Side-chain changes in a minibinder against truncated SxtDIOX

The target was truncated SxtDIOX from Nostocales, possibly a single domain of the protein.

Target sequence: MTTADLILINNWYVVAKVEDCRPGSITTARLLGVKLVLWRSHEQNSPVQVWQDYCPHRGVPLSMGEIADNTLVCPYHGWRYNQAGKCVHIPAHPDMVPPANAQANTYHCQERYGLVWVCLGNPVNDIPSFPEWDDANYHKTYTKSYFIQASTLRRKFR

Starting binder sequence: MDVQIIETLELDGATLVQAIFKFQGEEWIQIMFFLPPHLSEEEIARQTEERVREVIEDLKRRQ

The two are predicted to dock like this:
């Protein structure tokens, strides 16, 4: 991974609409070459979860699974992952404590402006301000507006 | 021009585009903007390049 790649993973990106991440839903996205699973449990006011779409057990896409209670269930062998991405139940060995390394790769995410924002690394800036977003008279189709998030390493490259 | 589209989303009659490009060979710039809905992938790419060119001209004027 290059230094430029590290800079890019530390920014905030939009990957979905909040309205498409309904309670009990599983959706997918792709960000900077990483396949993502986006899910929200059935519980009232549960936050959206954004993880690598990769089951740590056998590498199958978690997005092909299902939601049970507050867990995401891998489609291959039914391993259950809690809101922190940690495996908490293995159906074939229900009395066993799952291995500590049975951990989905989770990412920073926030819900703001009706959008799901993700940072794959360690955020270096806050999510950009978008005051036009909440303006009822703002016509998204005709806008010339944009916002900018510059890299922090610009001065150190040739 | 080295423009990369990160994501596109259909939002209430518009297409939200998220792109990055390198400005003057020195820094990565991330921008977000809107295009008309239901554009082909090829047309989104074309209009994104046009928008990045406009942003570059705007950034040059601020120098």
């Amino acid at each position: 991974m290059t230094t430029a790649d590290l800079i890019l993973i530390n920014n905030w990106y939009v990957v979905a609409k909040v309205e498409d991440c309904r309670p009990g839903s599983i959706t997918t996205a792709r960000l900077l070459g990483v396949k993502l699973v986006l899910w929200r449990s059935h519980e009232q006011n549960s936050p959206v979860q954004v993880w690598q779409d990769y089951c740590p057990h056998r590498g199958v896409p978690l997005s092909m699974g299902e939601i049970a209670d507050n867990t995401l269930v891998c489609p291959y062998h039914g391993w259950r992952y809690n809101q922190a991405g940690k495996c908490v139940h293995i159906p074939a060995h229900p009395d066993m404590v799952p291995p500590a390394n049975a951990q989905a790769n989770t990412y920073h995410c926030q819900e703001r402006y009706g959008l799901v924002w993700v940072c794959l690394g360690n955020p270096v800036n806050d999510i950009p301000s978008f005051p036009e977003w909440d303006d009822a008279n703002y016509h998204k189709t005709y806008t010339k507006s944009y916002f900018i998030q510059a890299s922090t390493l610009r001065r150190k490259f040739r | 021009m080295d423009v990369q589209i990160i994501e596109t989303l259909e939002l209430d009659g518009a297409t939200l585009v998220q792109a990055i490009f390198k400005f003057q060979g020195e820094e990565w710039i991330q921008i977000m903007f809107f295009l008309p809905p239901h554009l082909s992938e090829e047309e989104i790419a074309r209009q994104t390049e046009e928008r990045v060119r406009e942003v570059i001209e705007d950034l040059k004027r601020r120098q």

All structures and outcomes described here were computed, and none was measured experimentally.

(1) The first mutant carried valine in place of Gln18 and alanine in place of Arg51. The binder's Gln18 had rested on target Tyr13 and Val14, hydrogen-bonding to the Val14 backbone, while Arg51 had bonded to the backbone of target Thr143 and lain against Lys144. In summary, the pair was a predicted setback. No reliable binding geometry emerged, perhaps because neither new side chain could form hydrogen bonds.

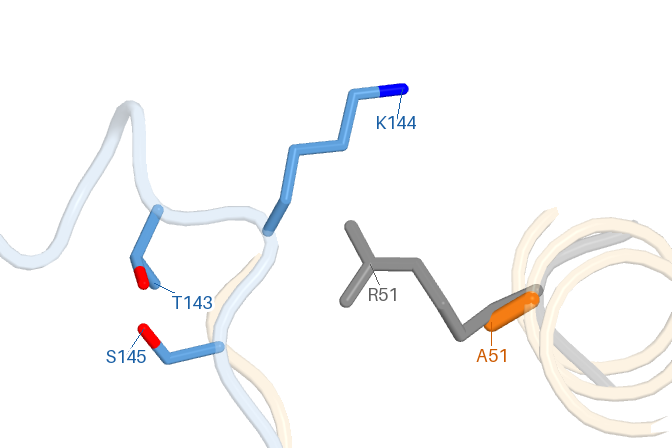
Alanine (orange) in place of Arg51 (gray), laid onto the parent's pose, with target Thr143, Lys144 and Ser145 (blue). Here and below, any dashes link polar atoms that lie close in one sampled model; only those that persist from model to model count as bonds in the text.

(2) Methionine was placed at binder Gln30 and leucine at Phe34. The glutamine had bonded to the backbone of target Trp12 and contacted Tyr13 and Gln149; the phenylalanine had met target Trp133 and Tyr138. For this mutant, binding probably persisted unchanged, and the parent sequence was retained. Met30 gave up the Trp12 bond but kept the other contacts, including backbone pairing with Gln149. Leu34 additionally reached target Phe130 and Tyr142, which may have offset that loss.

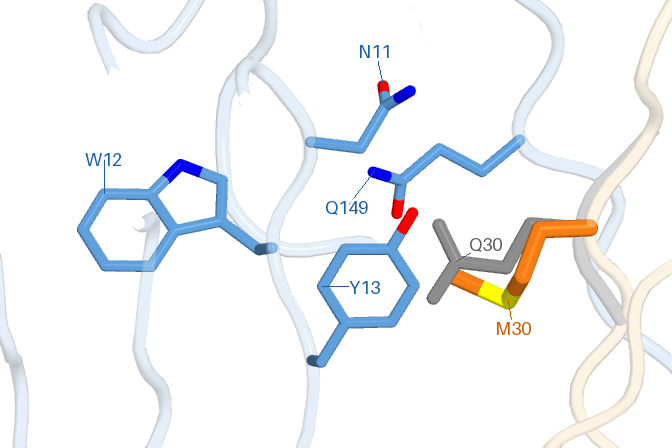
Methionine in place of Gln30, with target Asn11, Trp12, Tyr13 and Gln149.

(3) This mutant had arginine in place of Met32, which had lain against target Trp117 and Phe147, and isoleucine in place of Arg51, the partner of target Thr143 and Lys144. On this prediction, the changes would make binding essentially no different, and neither was kept. Arg32 preserved the aromatic contacts and bonded to the backbone of target Trp12, while its main chain paired with Phe147. Ile51 only grazed target Tyr146, so gains at one position may have balanced losses at the other.

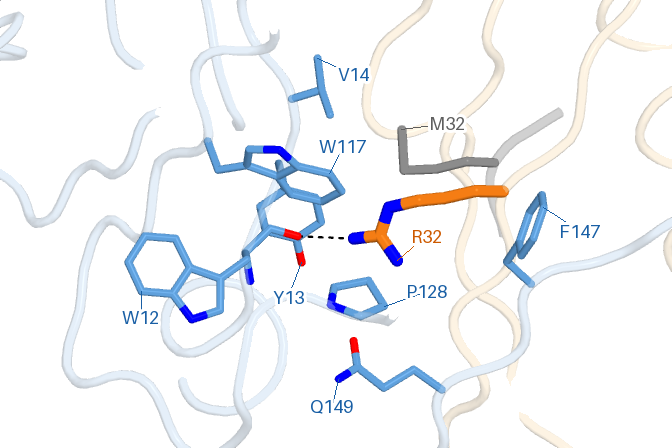
Arginine in place of Met32, with target Trp12, Trp117 and Phe147 among the surrounding residues.

(4) Aspartate was introduced in place of Ile6, a first-strand residue resting on target Tyr13, and asparagine in place of Asp12, a loop residue near the similarly charged target Glu19. Engineered into the parent sequence, these changes loosened predicted binding. The binder could not be placed with confidence. The cost of putting a charge against an aromatic ring plausibly outweighed any relief of repulsion.

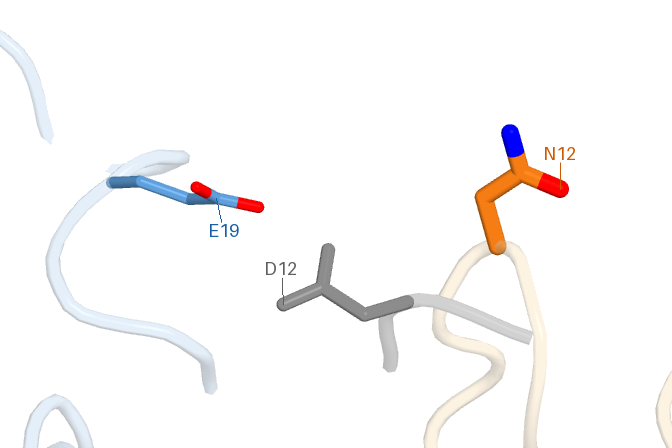
Asparagine in place of Asp12, laid onto the parent's pose, with target Glu19.

(5) The next mutant had asparagine in place of Glu7, which had only brushed target Val14 and Arg30, and phenylalanine in place of Ile20, which had contacted target Leu8. According to the prediction, the binder became far better at holding the target, and this mutant became the parent sequence. Asn7 hydrogen-bonded to the target's Val14 backbone and met Leu31, while Phe20 covered both Ile7 and Leu8 of the target. Binder Asp12 also gained a salt bridge to target Lys17. A short amide suited to the exposed backbone and a broader nonpolar surface could both have helped, but their contributions were not separated.

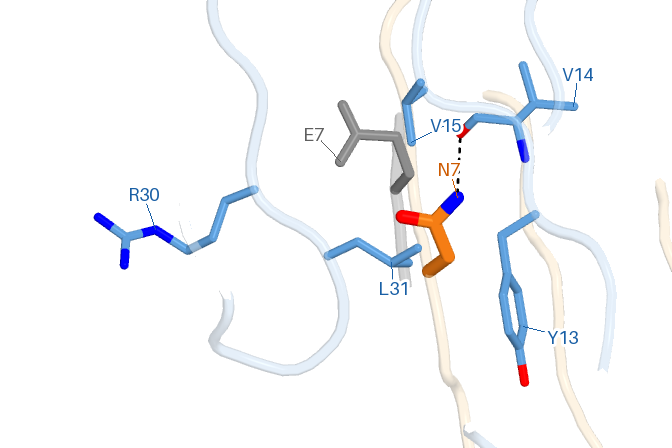
Asparagine in place of Glu7, with target Tyr13, Val14, Val15, Arg30 and Leu31.

(6) Glutamate was tried in place of Leu9, which had lain along target Val14, Val15 and Ala16, with serine in place of Arg51, which now bonded to the backbone of target Thr143 and Ser145. The predicted result was a large setback, and no dependable complex was obtained. A carboxylate was probably ill suited to that nonpolar stretch, and serine was presumably too short to replace the arginine's bonds.

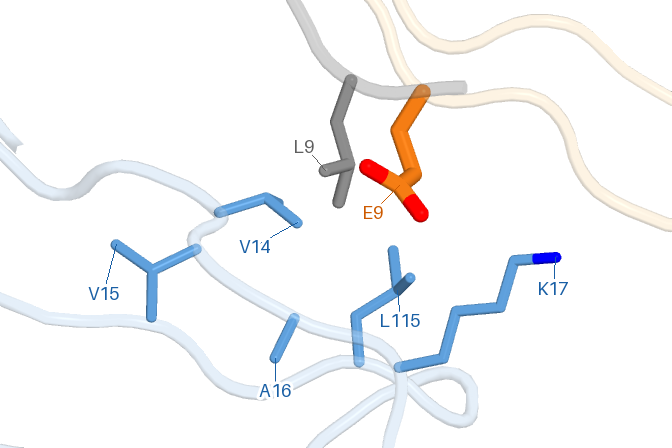
Glutamate in place of Leu9, with target Val14, Val15, Ala16, Lys17 and Leu115.

(7) This mutant combined aspartate in place of Glu26, which had no persistent target contact, with proline in place of Met32. The methionine had sat among target Trp117, Phe130 and Phe147, pairing with the Phe147 backbone. For this mutant, binding probably deteriorated severely, and the binder's position was left unresolved. Proline was the likelier cause, since it lacks the amide hydrogen used in strand pairing and tends to distort a strand.

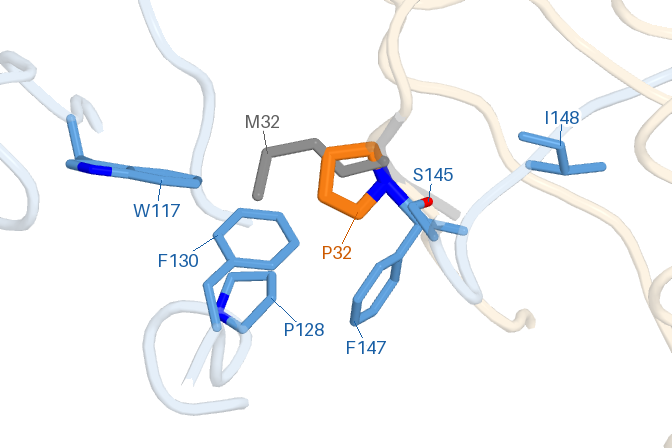
Proline in place of Met32, with target Trp117, Pro128, Phe130, Ser145, Phe147 and Ile148.

(8) Methionine was put in place of Leu9, the neighbor of target Val14, Val15 and Ala16, and glutamate in place of Arg51, the partner of target Thr143 and Ser145. On this prediction, the pair would make binding weaker. Met9 retained the leucine's contacts, whereas Glu51 made no lasting contact with the target. This pointed toward position 51, where a carboxylate could not donate hydrogen bonds to backbone carbonyls.

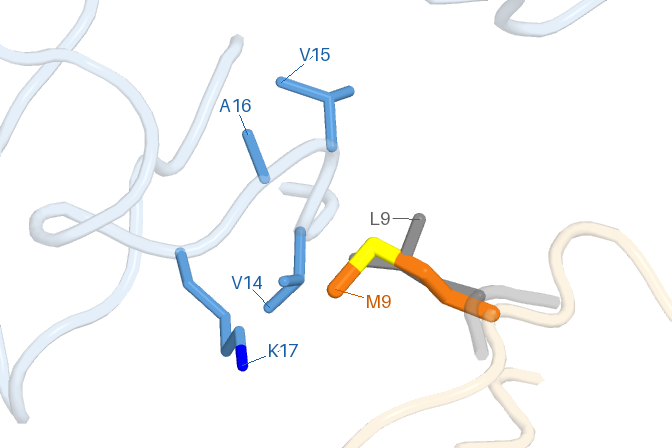
Methionine in place of Leu9, with target Val14, Val15, Ala16 and Lys17.

(9) The changes here were leucine in place of Asn7, which had bonded to the backbone of target Val14, and aspartate in place of Leu11, which had leaned on target Lys17. Introduced into the parent sequence, they greatly loosened modelled binding, leaving no credible docked structure. Leucine could not supply the hydrogen bond, and any attraction between aspartate and the lysine apparently failed to compensate.

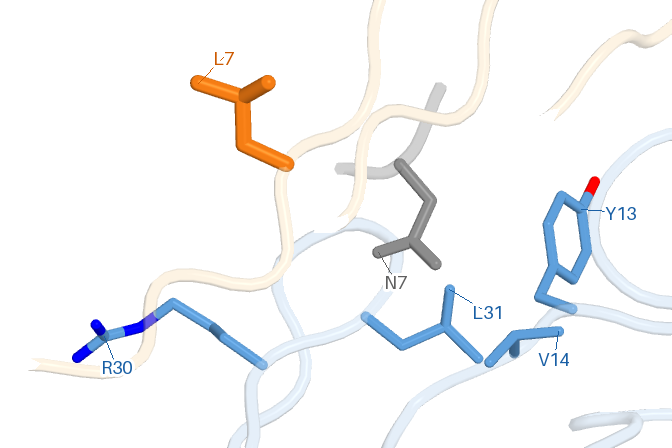
Leucine in place of Asn7, with target Tyr13, Val14, Arg30 and Leu31.

(10) Valine in place of Gln18 was now paired with histidine in place of Arg51. The glutamine had bonded to the backbone of target Trp12 and Val14, and the arginine to that of Thr143 and Ser145. According to the prediction, the binder became much worse at holding the target. It adopted no well-defined position, conceivably because valine lacked a polar group and histidine lacked the arginine's reach.

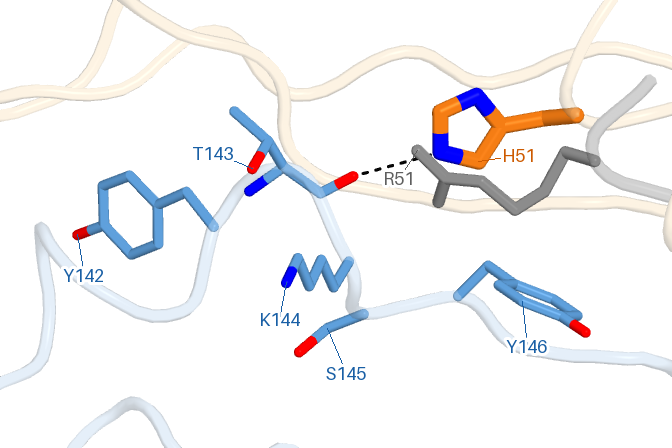
Histidine in place of Arg51, with the target segment from Tyr142 to Tyr146.

(11) The same two backbone-binding residues were changed again, with asparagine in place of Gln18 and alanine in place of Arg51. The computed outcome was a setback. The binder shifted on the target: Asn18 only skimmed target Tyr13 and Val14, and Ala51 had no stable partner. Although asparagine kept the amide, it seemed too short to use it here.

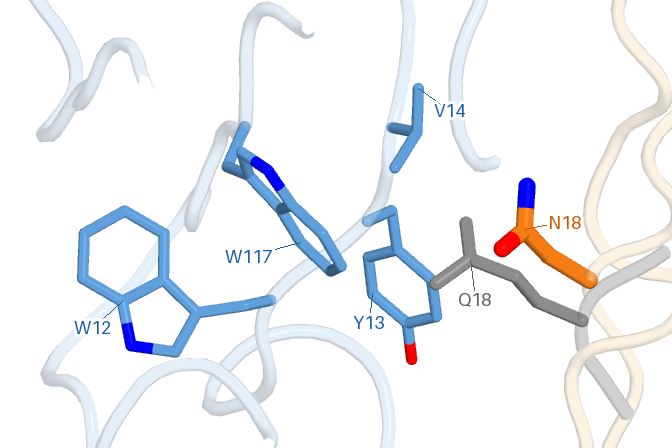
Asparagine in place of Gln18, with target Trp12, Tyr13, Val14 and Trp117.

(12) Phenylalanine was introduced in place of Met32, which had contacted target Trp117, Phe130 and Phe147, and asparagine in place of Phe33, which had rested on target Tyr146. For this mutant, binding probably improved greatly, and it became the parent sequence. Phe32 kept the methionine's contacts and added target Pro128, while binder Phe34 gained backbone pairing with target Ser145. Asn33 made only glancing contact with Ser145 and Tyr146. Fuller occupation of the aromatic pocket was a plausible explanation, although neither change was examined alone.

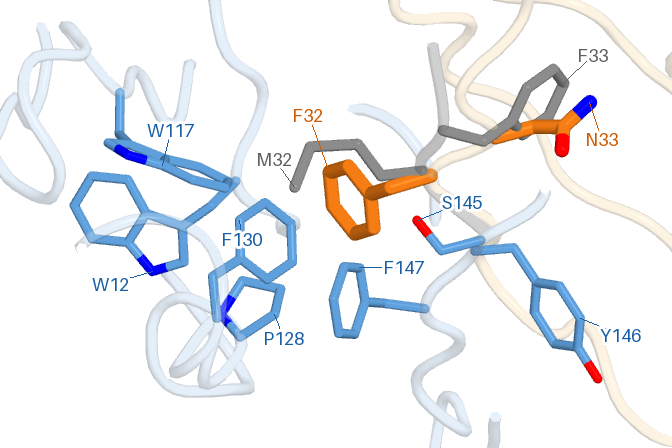
Phenylalanine in place of Met32 and asparagine in place of Phe33, with target residues including Trp117, Pro128, Phe130, Tyr146 and Phe147.

(13) This mutant had phenylalanine in place of Pro36 and leucine in place of Pro37, in a binder loop where neither proline had consistently touched the target. On this prediction, the changes would make binding far weaker. No trustworthy arrangement of the chains was found. The contacts did not explain this, though the prolines may have maintained the loop's shape.

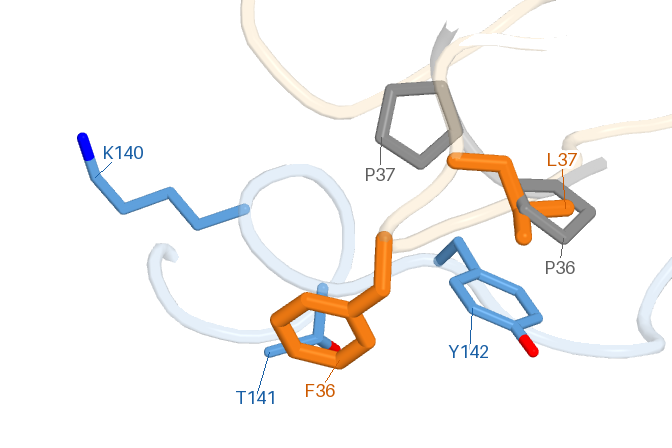
Phenylalanine and leucine in place of Pro36 and Pro37, laid onto the parent's pose, with target Lys140, Thr141 and Tyr142.

(14) Histidine in place of Gln18 accompanied alanine in place of Arg51. In the current parent sequence, the glutamine bonded to the backbone of target Val14, and the arginine bonded to that of Ser145 while lying on Tyr146. Built into this background, the changes sharply loosened predicted binding, and the placement became uncertain. A rigid imidazole may have been unable to mimic the flexible amide, while alanine removed the arginine's bond.

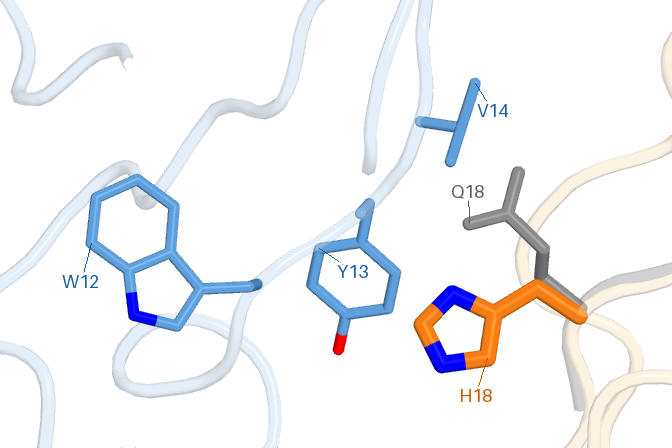
Histidine in place of Gln18, laid onto the parent's pose, with target Trp12, Tyr13 and Val14.

(15) Phenylalanine was tried in place of Leu11, beside target Lys17, with leucine in place of Phe34, which now lay against target Phe130, Trp133, Ser145 and Phe147. According to the prediction, the binder became worse at holding the target. Phe11 added target Leu115, but binder Asp12 lost its salt bridge to Lys17, and Leu34 kept only the backbone pairing with Ser145. Leucine had been tolerated in the second mutant, where it still packed against the target, so any cost of the smaller side chain seemed to depend on its surroundings.

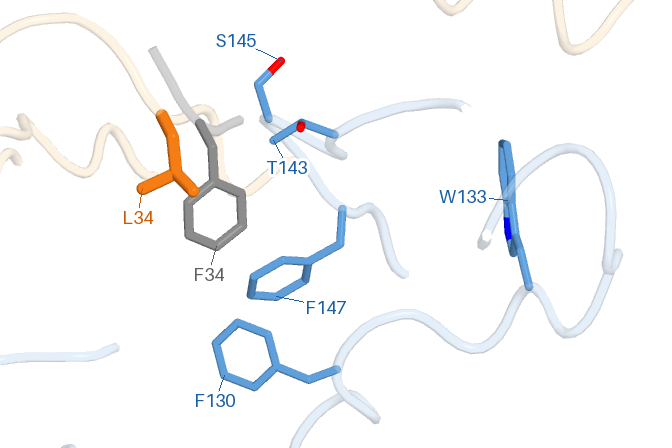
Leucine in place of Phe34, with target Phe130, Trp133, Thr143, Ser145 and Phe147.

(16) This mutant carried phenylalanine in place of Gln18, the partner of target Tyr13 and Val14, and proline in place of Glu27, which had formed a salt bridge with target Arg155. The prediction amounted to a major setback, with no convincing bound structure. Both polar interactions were necessarily forfeited, and proline may also have disturbed the binder's third strand.

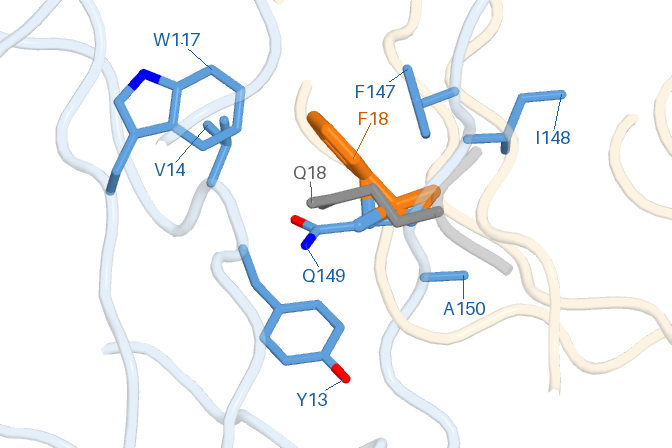
Phenylalanine in place of Gln18, with target Tyr13, Val14, Trp117 and Phe147 to Ala150.

(17) Phenylalanine in place of Gln18 was combined with leucine in place of Phe34, altering the residues that had engaged the target's Val14 backbone and its Phe130, Trp133 and Phe147 rings, respectively. For this mutant, binding probably deteriorated greatly, and no binding mode could be assigned with confidence. Losing the glutamine's hydrogen bond may have compounded poorer aromatic packing.

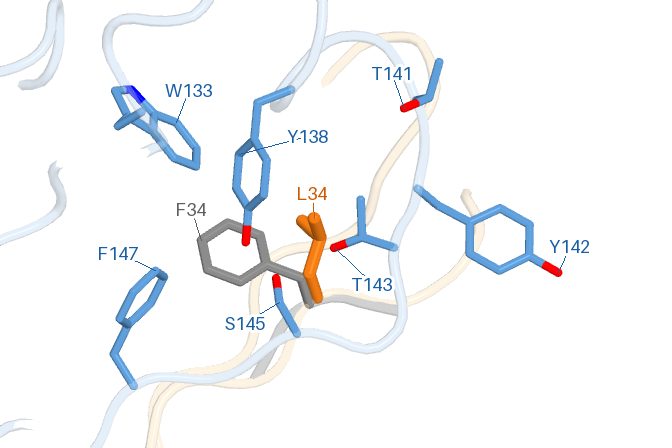
Leucine in place of Phe34, laid onto the parent's pose, with target Trp133, Tyr138, Ser145 and Phe147 among the residues shown.

The best design overall was the twelfth mutant, carrying Asn7, Phe20, Phe32 and Asn33. It was predicted to bind far better than the starting sequence, through a confidently modelled interface.

Final binder sequence: MDVQIINTLELDGATLVQAFFKFQGEEWIQIFNFLPPHLSEEEIARQTEERVREVIEDLKRRQ

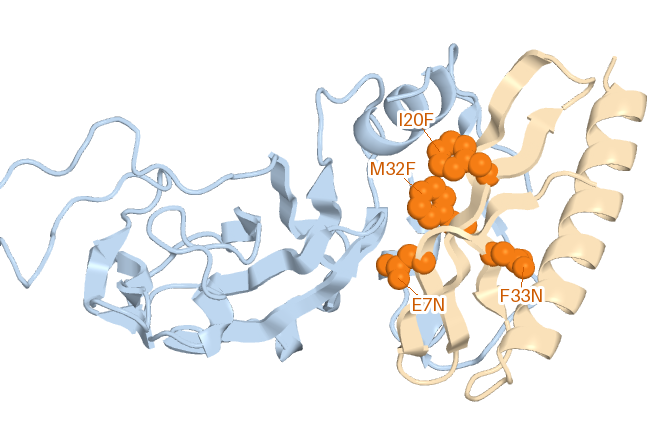
The final complex, with the target in pale blue, the binder in pale orange and the side chains that differ from the start as orange spheres.

The predictions favored a binder whose third strand paired, through positions 28, 30, 32 and 34, with the target backbone from Ser145 to Ser151. Aromatic side chains suited positions 32 and 34, facing the target's Trp117, Phe130, Trp133 and Phe147, and position 20, over its Ile7 and Leu8. Nonpolar residues were favored at binder positions 6 and 9, against target Tyr13 to Ala16.

The favored polar groups were those able to reach the target backbone: binder Asn7 and Gln18 at Val14, and Arg51 at Ser145. Every mutant lacking Gln18 was predicted to bind less well, as was every mutant lacking Arg51 except the one with Arg32 and Ile51. Because changes always came in pairs, these assignments remained inferences. On the same evidence, the predictions argued against acidic residues at binder positions 6, 9 and 11, proline within the third strand, and replacement of the loop prolines at 36 and 37.